Client: A tyrosine sits in the middle of my site, on a helix of the BON domain-containing protein from Roseateles.

The target sequence is: MPAPSDADLAYMAQAALTWNPSLPPGGVRARVEAGWLTLSGEVRWHCQRQDAVNCVRHLPGIAGVNNCITVQPSATHAPFRGAT

The starting nanobody is: DVQLVESGGGLVQAGGSLRLSCAASGFTLSDYVMYWGRQAPGKGREWVSGISRDGSLTAYASSVKGRFTISRDNAKNTLYLQMNNLKPEDTALYYCARPRSTEYDDRMPYYWGQGTQVTVSS

Predicted structure:
């Protein structure tokens, strides 16, 4: 049986992300290529980054997940400006 | 004039079953990935289930997997959600939803129905 289309997987992943009340509205986006799901965007907390992966990783037909979500710098990161 | 009209909700005791229907008009159901979502009072909207255009891919939120079954009857232009072994935490207003377009867009808005209330007593 052929694998689900990338478009169908993307629709399913994006709905699960968009309708996840623990994630910022519009903050996480999904893209699928050859069954590989790439998550991108920005969240406020590390737990949200993990929550995003958890809500999509078990979708049928996913080959893998690339988690490219970034976490907003916290106040504890604000003084480190000298990195270049 | 896209319309989605949910029905089949009601009051049921824990462990019971309900079958929700979503009657679609103004578009051909089989052209779209379709979803069920729900919203408990005072909470954000939560994705429940999705079904691909040809029905070959179904997916469920972990909280309902094994208990709920999404299906479609394209001849009747109707989407269904069979809910078994209902729990009090399933109490919510249930909506069906359609993406705006047939082409995937990660910022896509949705068309929604009015919702049908499901109340599960303990």
């Amino acid at each position: 049986m052929p694998a689900p289309s990338d478009a169908d997987l993307a629709y399913m992943a994006q709905a699960a992300l968009t309708w996840n009340p623990s994630l910022p509205p519009g903050g996480v986006r999904a893209r699928v290529e050859a069954g590989w799901l790439t998550l991108s965007g920005e969240v406020r907390w590390h737990c949200q980054r993990q929550d995003a992966v958890n809500c999509v990783r078990h979708l049928p037909g996913i080959a893998g997940v690339n988690n490219c979500i970034t976490v907003q710098p916290s106040a504890t990161h604000a003084p480190f400006r000298g990195a270049t | 004039d896209v319309q989605l009209v949910e029905s089949g909700g009601g009051l049921v005791q824990a462990g019971g079953s309900l079958r929700l229907s979503c009657a679609a008009s103004g578009f051909t159901l089989s052209d779209y990935v379709m979803y069920w979502g729900r919203q408990a009072p005072g909470k954000g909207r939560e994705w429940v289930s999705g079904i691909s255009r040809d029905g070959s891919l179904t997916a469920y939120a972990s909280s309902v997997k094994g208990r709920f079954t999404i299906s479609r009857d394209n001849a009747k232009n109707t989407l269904y959600l069979q809910m078994n072994n209902l729990k009090p935490e399933d109490t919510a207003l249930y909506y069906c939803a359609r993406p705006r377009s047939t082409e995937y867009d990660d910022r896509m808005p949705y068309y929604w129905g009015q919702g049908t209330q499901v109340t599960v007593s303990s």

How do the two meet?

Consultant: The structures and binding outcomes here all come from computation, and none is measured. Numbering is sequential along each chain, with no antibody scheme.

That tyrosine is target Tyr11. The binder surrounds it with Val33 and Tyr35 from the CDR1 loop and Pro99, Tyr104 and Met108 from CDR3, whose backbone also hydrogen-bonds to it. Further along the helix, target Trp19 lies against binder Tyr35, Trp47, Ala97 and Tyr110. Binder Leu57, in CDR2, covers a nonpolar patch, and salt bridges join binder Arg53 to target Asp8 and binder Asp106 to target Arg29. This design is the current lead, and each candidate is built on and compared with whichever design leads at the time.

Client: What does E103K in CDR3 do?

Consultant: Predicted binding is essentially unchanged, so the change is not kept. Glutamate and lysine both hydrogen-bond to target Tyr11 through the backbone, which probably explains why reversing the side chain's charge matters so little.

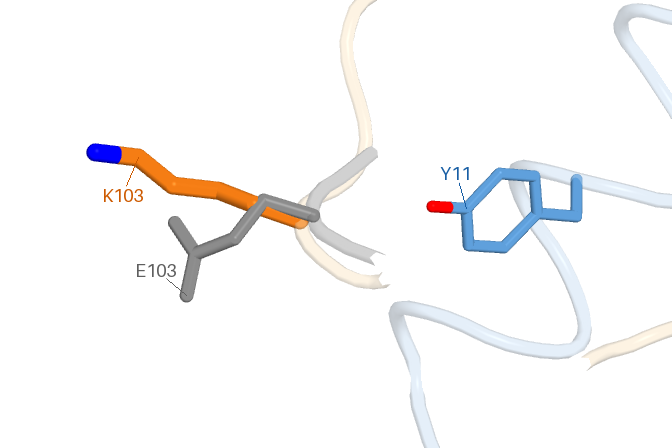
E103K beside target Tyr11, with the old side chain gray, the new one orange and the target blue. Each close-up shows one of several predicted models, with close polar atoms joined by dashes; some don't hold up in repeat predictions, and the text doesn't count them.

Client: And E103K together with its neighbour T102L and with V33I in CDR1?

Consultant: That candidate ranks about the same, and the current lead stays. Binder Ile33 touches target Tyr11 and Met12 just as valine does, and Lys103 keeps its backbone bond. Binder Leu102 forms a backbone hydrogen bond to target Tyr11, which threonine only grazes, but with no evident benefit.

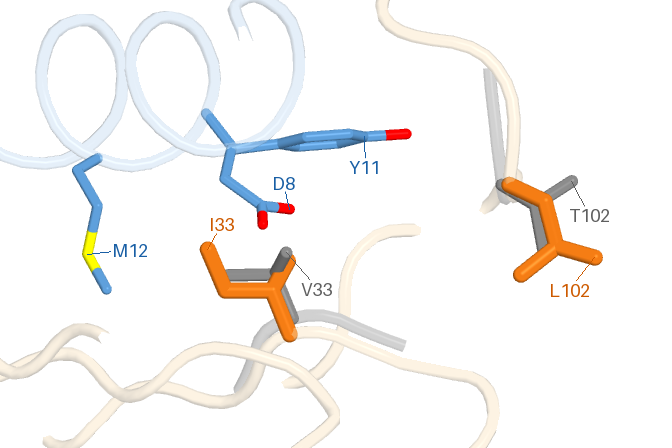
V33I and T102L with target Asp8, Tyr11 and Met12.

Client: How about V33I with G50A in CDR2 and Y110R in CDR3?

Consultant: Predicted binding is reduced, and all three are dropped. In the current lead, binder Val33 rests on target Tyr11 and Met12, binder Gly50 skims Met12, and binder Tyr110 lies against target Trp19. The candidate cannot be placed reliably, so its contacts are unknown. A charge beside the tryptophan or crowding at position 50 could be responsible, but neither is isolated.

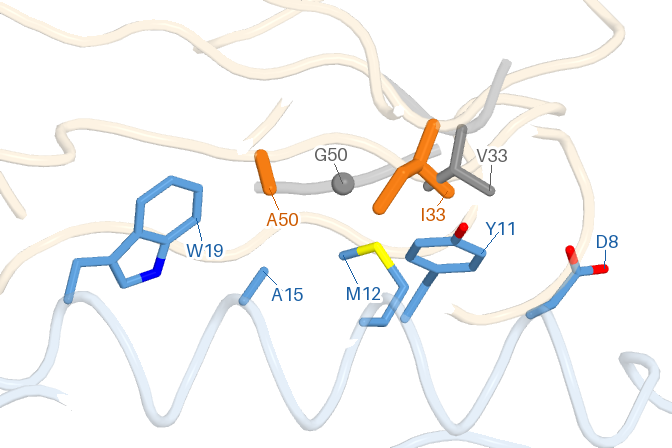
V33I and G50A with target Asp8, Tyr11, Met12, Ala15 and Trp19.

Client: What happens with Y110F alone?

Consultant: It ranks level with the current lead, which keeps its tyrosine. Phenylalanine lacks the hydroxyl but still meets target Trp19, suggesting that the ring is enough for this contact.

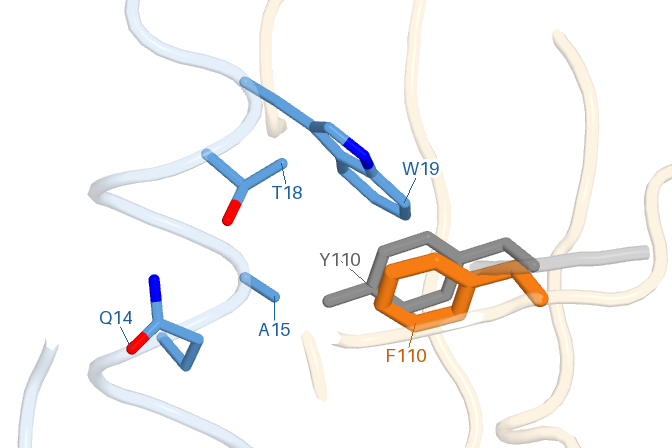
Y110F with target Gln14, Ala15, Thr18 and Trp19.

Client: Suppose CDR3 takes P99W, Y104R and D106E.

Consultant: The candidate ranks worse and is set aside. It replaces binder Pro99, which touches target Tyr11, and Asp106, the partner of target Arg29. It also removes binder Tyr104, which nestles among target Ala10, Tyr11, Gln14 and Ala30 and hydrogen-bonds to Gln14 and the Ala30 backbone. Trading that ring for a flexible, charged chain is plausibly costly, but no trustworthy model of the complex emerges, and the blame cannot be divided.

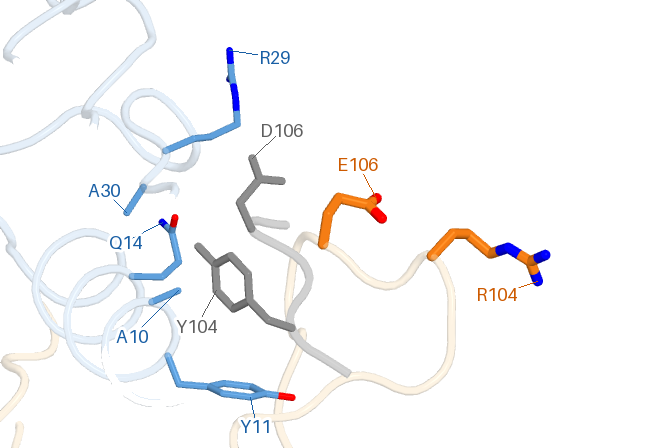
Y104R and D106E laid onto the earlier design's pose, with target Ala10, Tyr11, Gln14, Arg29 and Ala30.

Client: What about a change in each loop, with Y35V, S52L and Y104W?

Consultant: Predicted binding holds about steady, and none is carried forward. Binder Val35 keeps target Trp19 but gives up Tyr11 and Ala15. Binder Trp104 still covers target Ala10, Tyr11 and Gln14, without tyrosine's hydrogen bonds or its reach to Ala30. Meanwhile binder Leu52 adds target Pro4 and Met12 to serine's contact with Asp8. Contacts shift elsewhere too, so gains may be offsetting losses.

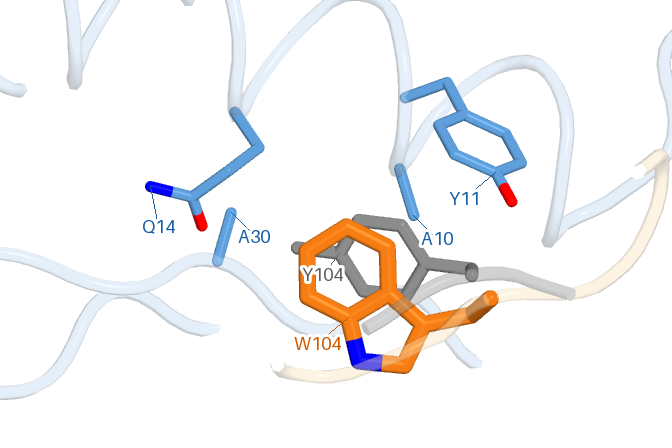
Y104W with target Ala10, Tyr11, Gln14 and Ala30.

Client: How does D106P in CDR3 fare?

Consultant: Predicted binding is improved, and this candidate becomes the current lead. The salt bridge to target Arg29 goes, but proline still lies against that arginine and also reaches target Gln14. Its ring restricts the backbone, so a steadier loop and broader packing may be worth more than the charge pair.

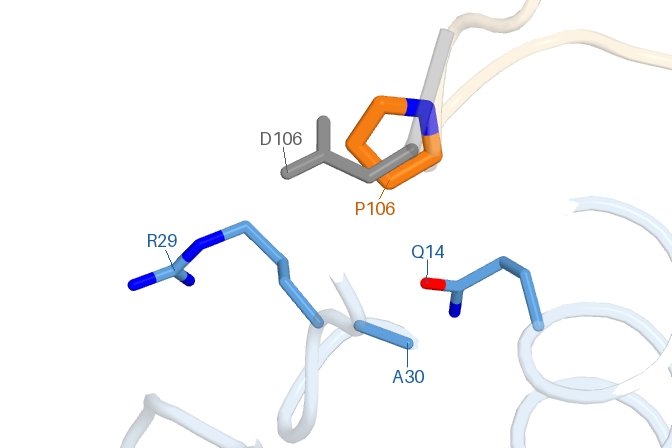
D106P with target Gln14, Arg29 and Ala30.

Client: And D54S in CDR2?

Consultant: It ranks better and joins D106P in the current lead. The aspartate has no lasting contact with the target, and serine only brushes target Pro2. Elsewhere, binder Tyr35 picks up target Met12. Removing a negative charge from the loop that faces target Asp8 might help, though the direct contacts explain little.

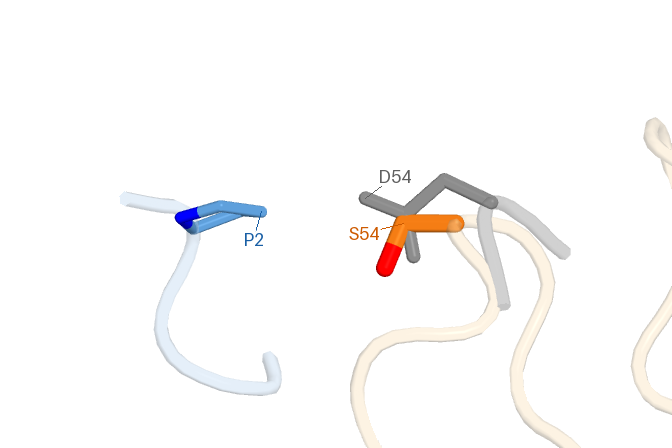
D54S with target Pro2.

Client: What comes of G55S in CDR2 with R100D and P109G in CDR3?

Consultant: Together they improve predicted binding, so the current lead takes all three. None of these positions holds a steady contact with the target before or after, and binder Tyr35 loses its touch on target Met12, so contacts do not account for the result. An effect on loop shape is possible, but no single change can be credited.

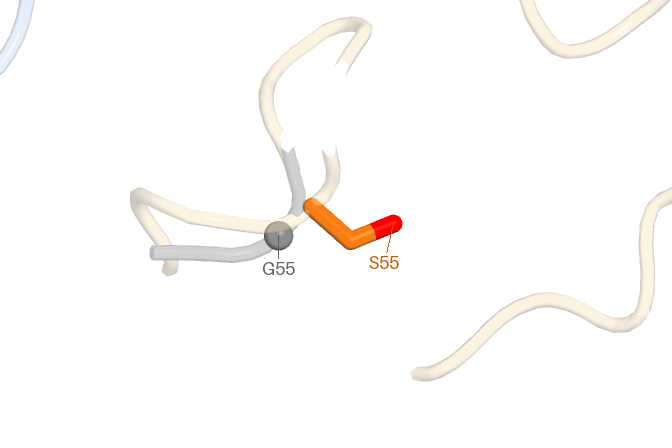
G55S, with no target residue near enough to draw.

Client: What if D100R puts that arginine back?

Consultant: The ranking hardly moves, and Asp100 stays. Neither residue engages the target. Binder Arg107 gains packing against target Arg29, while binder Ser101 loses its backbone bond to target Tyr11. The charge at position 100 seems unlikely to explain the preceding gain by itself.

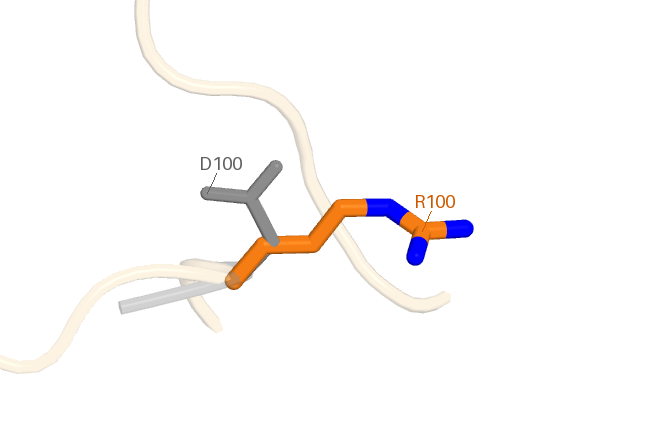
D100R, with no target residue within drawing range.

Client: What does Y104I do in CDR3?

Consultant: It reduces predicted binding, so tyrosine is retained. Isoleucine still touches target Ala10, Tyr11 and Gln14, and adds Ala7, but it loses Ala30 and all the hydrogen bonds made at this position. Binder Glu103 also loses its backbone bond to target Tyr11. Despite some new packing elsewhere, a short, branched side chain appears to be a poor substitute for a broad ring with a polar tip.

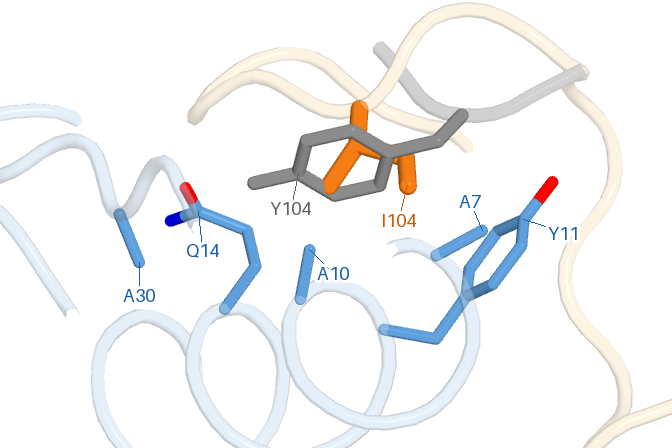
Y104I with target Ala7, Ala10, Tyr11, Gln14 and Ala30.

Client: And Y104L at the same position?

Consultant: This one ranks far worse and is dropped. Leucine likewise keeps target Ala10, Tyr11 and Gln14 while losing Ala30 and the same hydrogen bonds. In addition, the backbone bond between binder Trp47 and target Trp19 disappears, and binder Pro106 leaves target Gln14. That wider disturbance may be why leucine costs more, even with a new bond from binder Arg53 to target Ser5. The earlier tryptophan candidate holds its rank without tyrosine's hydrogen bonds, which hints that aromatic bulk matters, although it carries other changes too.

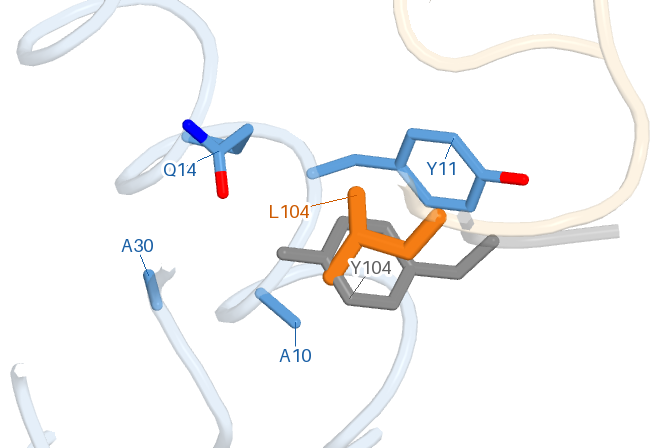
Y104L with target Ala10, Tyr11, Gln14 and Ala30.

Client: How does G109D in CDR3 compare?

Consultant: Predicted binding is about the same, and Gly109 remains. Neither residue makes a stable contact with the target. Since aspartate serves as well, glycine's unusual flexibility does not seem to be required here.

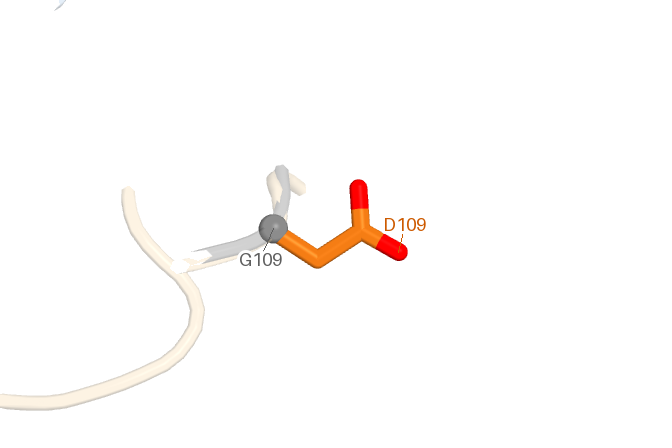
G109D, with no target residue close enough to show.

Client: What about R107P, also in CDR3?

Consultant: It ranks worse, so the current lead keeps arginine. Binder Arg107 sits near target Arg29, an apparently unfavorable meeting of positive charges, and proline removes that while making only glancing contact. Binder Pro106 gains a backbone bond to the same target arginine, but binder Leu57 loses target Leu9. These contacts give no clear explanation. Consecutive prolines may constrain the loop too much.

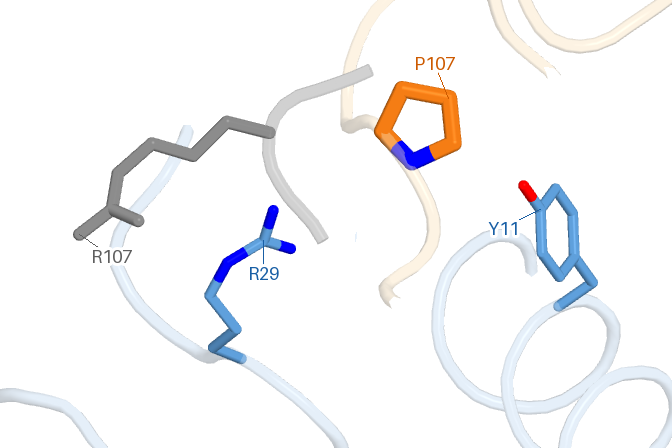
R107P with target Tyr11 and Arg29.

Client: Suppose L57P in CDR2 comes with R107G and Y110V in CDR3.

Consultant: Predicted binding is greatly reduced, and none is kept. Binder Leu57 spans target Pro4, Leu9, Met12 and Pro60, whereas proline reaches only Pro4 and Pro60. Binder Val33 loses target Met12 as well. Binder Gly107 has no steady contact, and Val110 still meets target Trp19, though with a smaller side chain. Uncovering the nonpolar patch is a plausible cause, but any of the three changes could contribute.

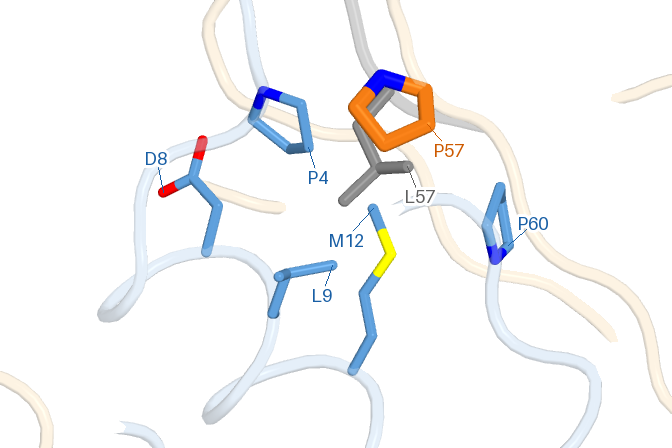
L57P with target Pro4, Asp8, Leu9, Met12 and Pro60.

Client: And S55G, restoring the glycine in CDR2?

Consultant: There is no real difference in rank, so Ser55 stays. Neither residue holds on to the target. With positions 55 and 100 each reversible at little cost, losing binder Pro109 becomes the likeliest source of that trio's gain. This remains an inference, because no candidate carries P109G alone.

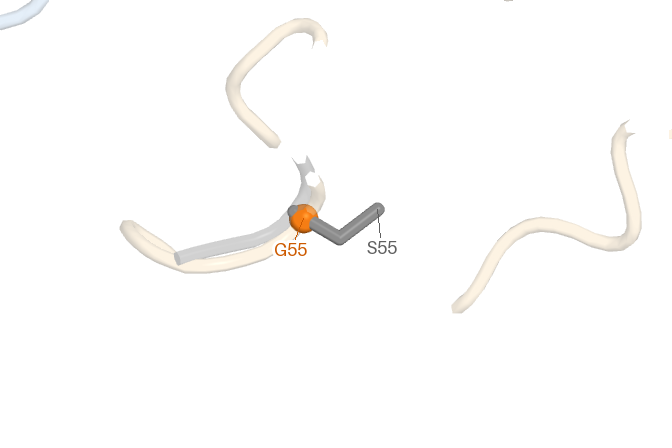
S55G, with no target residue near enough to appear.

Client: Which design ranks best overall?

Consultant: It is the current lead, carrying D54S, G55S, R100D, D106P and P109G. It ranks far better than the start, and its interface is predicted with moderate confidence.

Its sequence is: DVQLVESGGGLVQAGGSLRLSCAASGFTLSDYVMYWGRQAPGKGREWVSGISRSSSLTAYASSVKGRFTISRDNAKNTLYLQMNNLKPEDTALYYCARPDSTEYDPRMGYYWGQGTQVTVSS

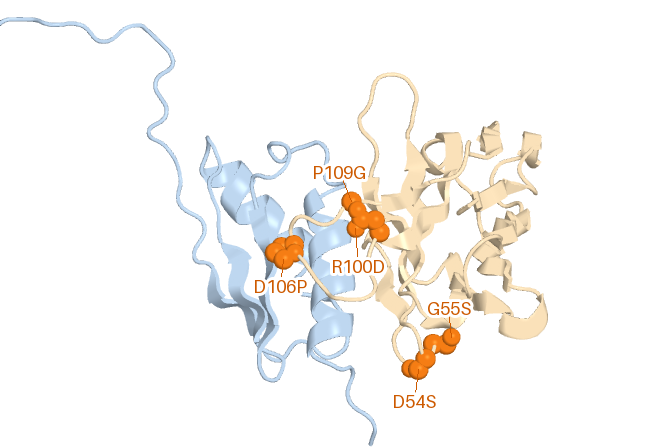
The whole final complex, with the target pale blue, the binder pale orange and the side chains that differ from the start as orange spheres.

Client: So what does this target want from a binder?

Consultant: The predictions favor nonpolar and aromatic cover for its helix. Around target Tyr11, that means binder Val33, Tyr35, Pro99 and Met108, plus hydrogen bonds from the CDR3 backbone at positions 101 to 104. Around target Trp19, it means framework Trp47 and Trp112, with Ala97 and either tyrosine or phenylalanine at 110. In CDR2, Leu57 covers the nonpolar patch and Arg53 pairs with target Asp8. Most of these positions are never varied alone, so their roles rest largely on modelled contacts.

The clearest preferences in the binder are tyrosine at 104, where it offers both a ring and hydrogen bonds, proline over aspartate at 106, and serine over aspartate at 54. Position 109 probably does better without proline, while 55, 100 and 103 tolerate the alternatives seen here.

The predictions disfavor isoleucine or leucine at 104 and proline at 107. Proline at 57, arginine at 104, and arginine or valine at 110 also deserve caution, though the evidence against them comes only from combined changes.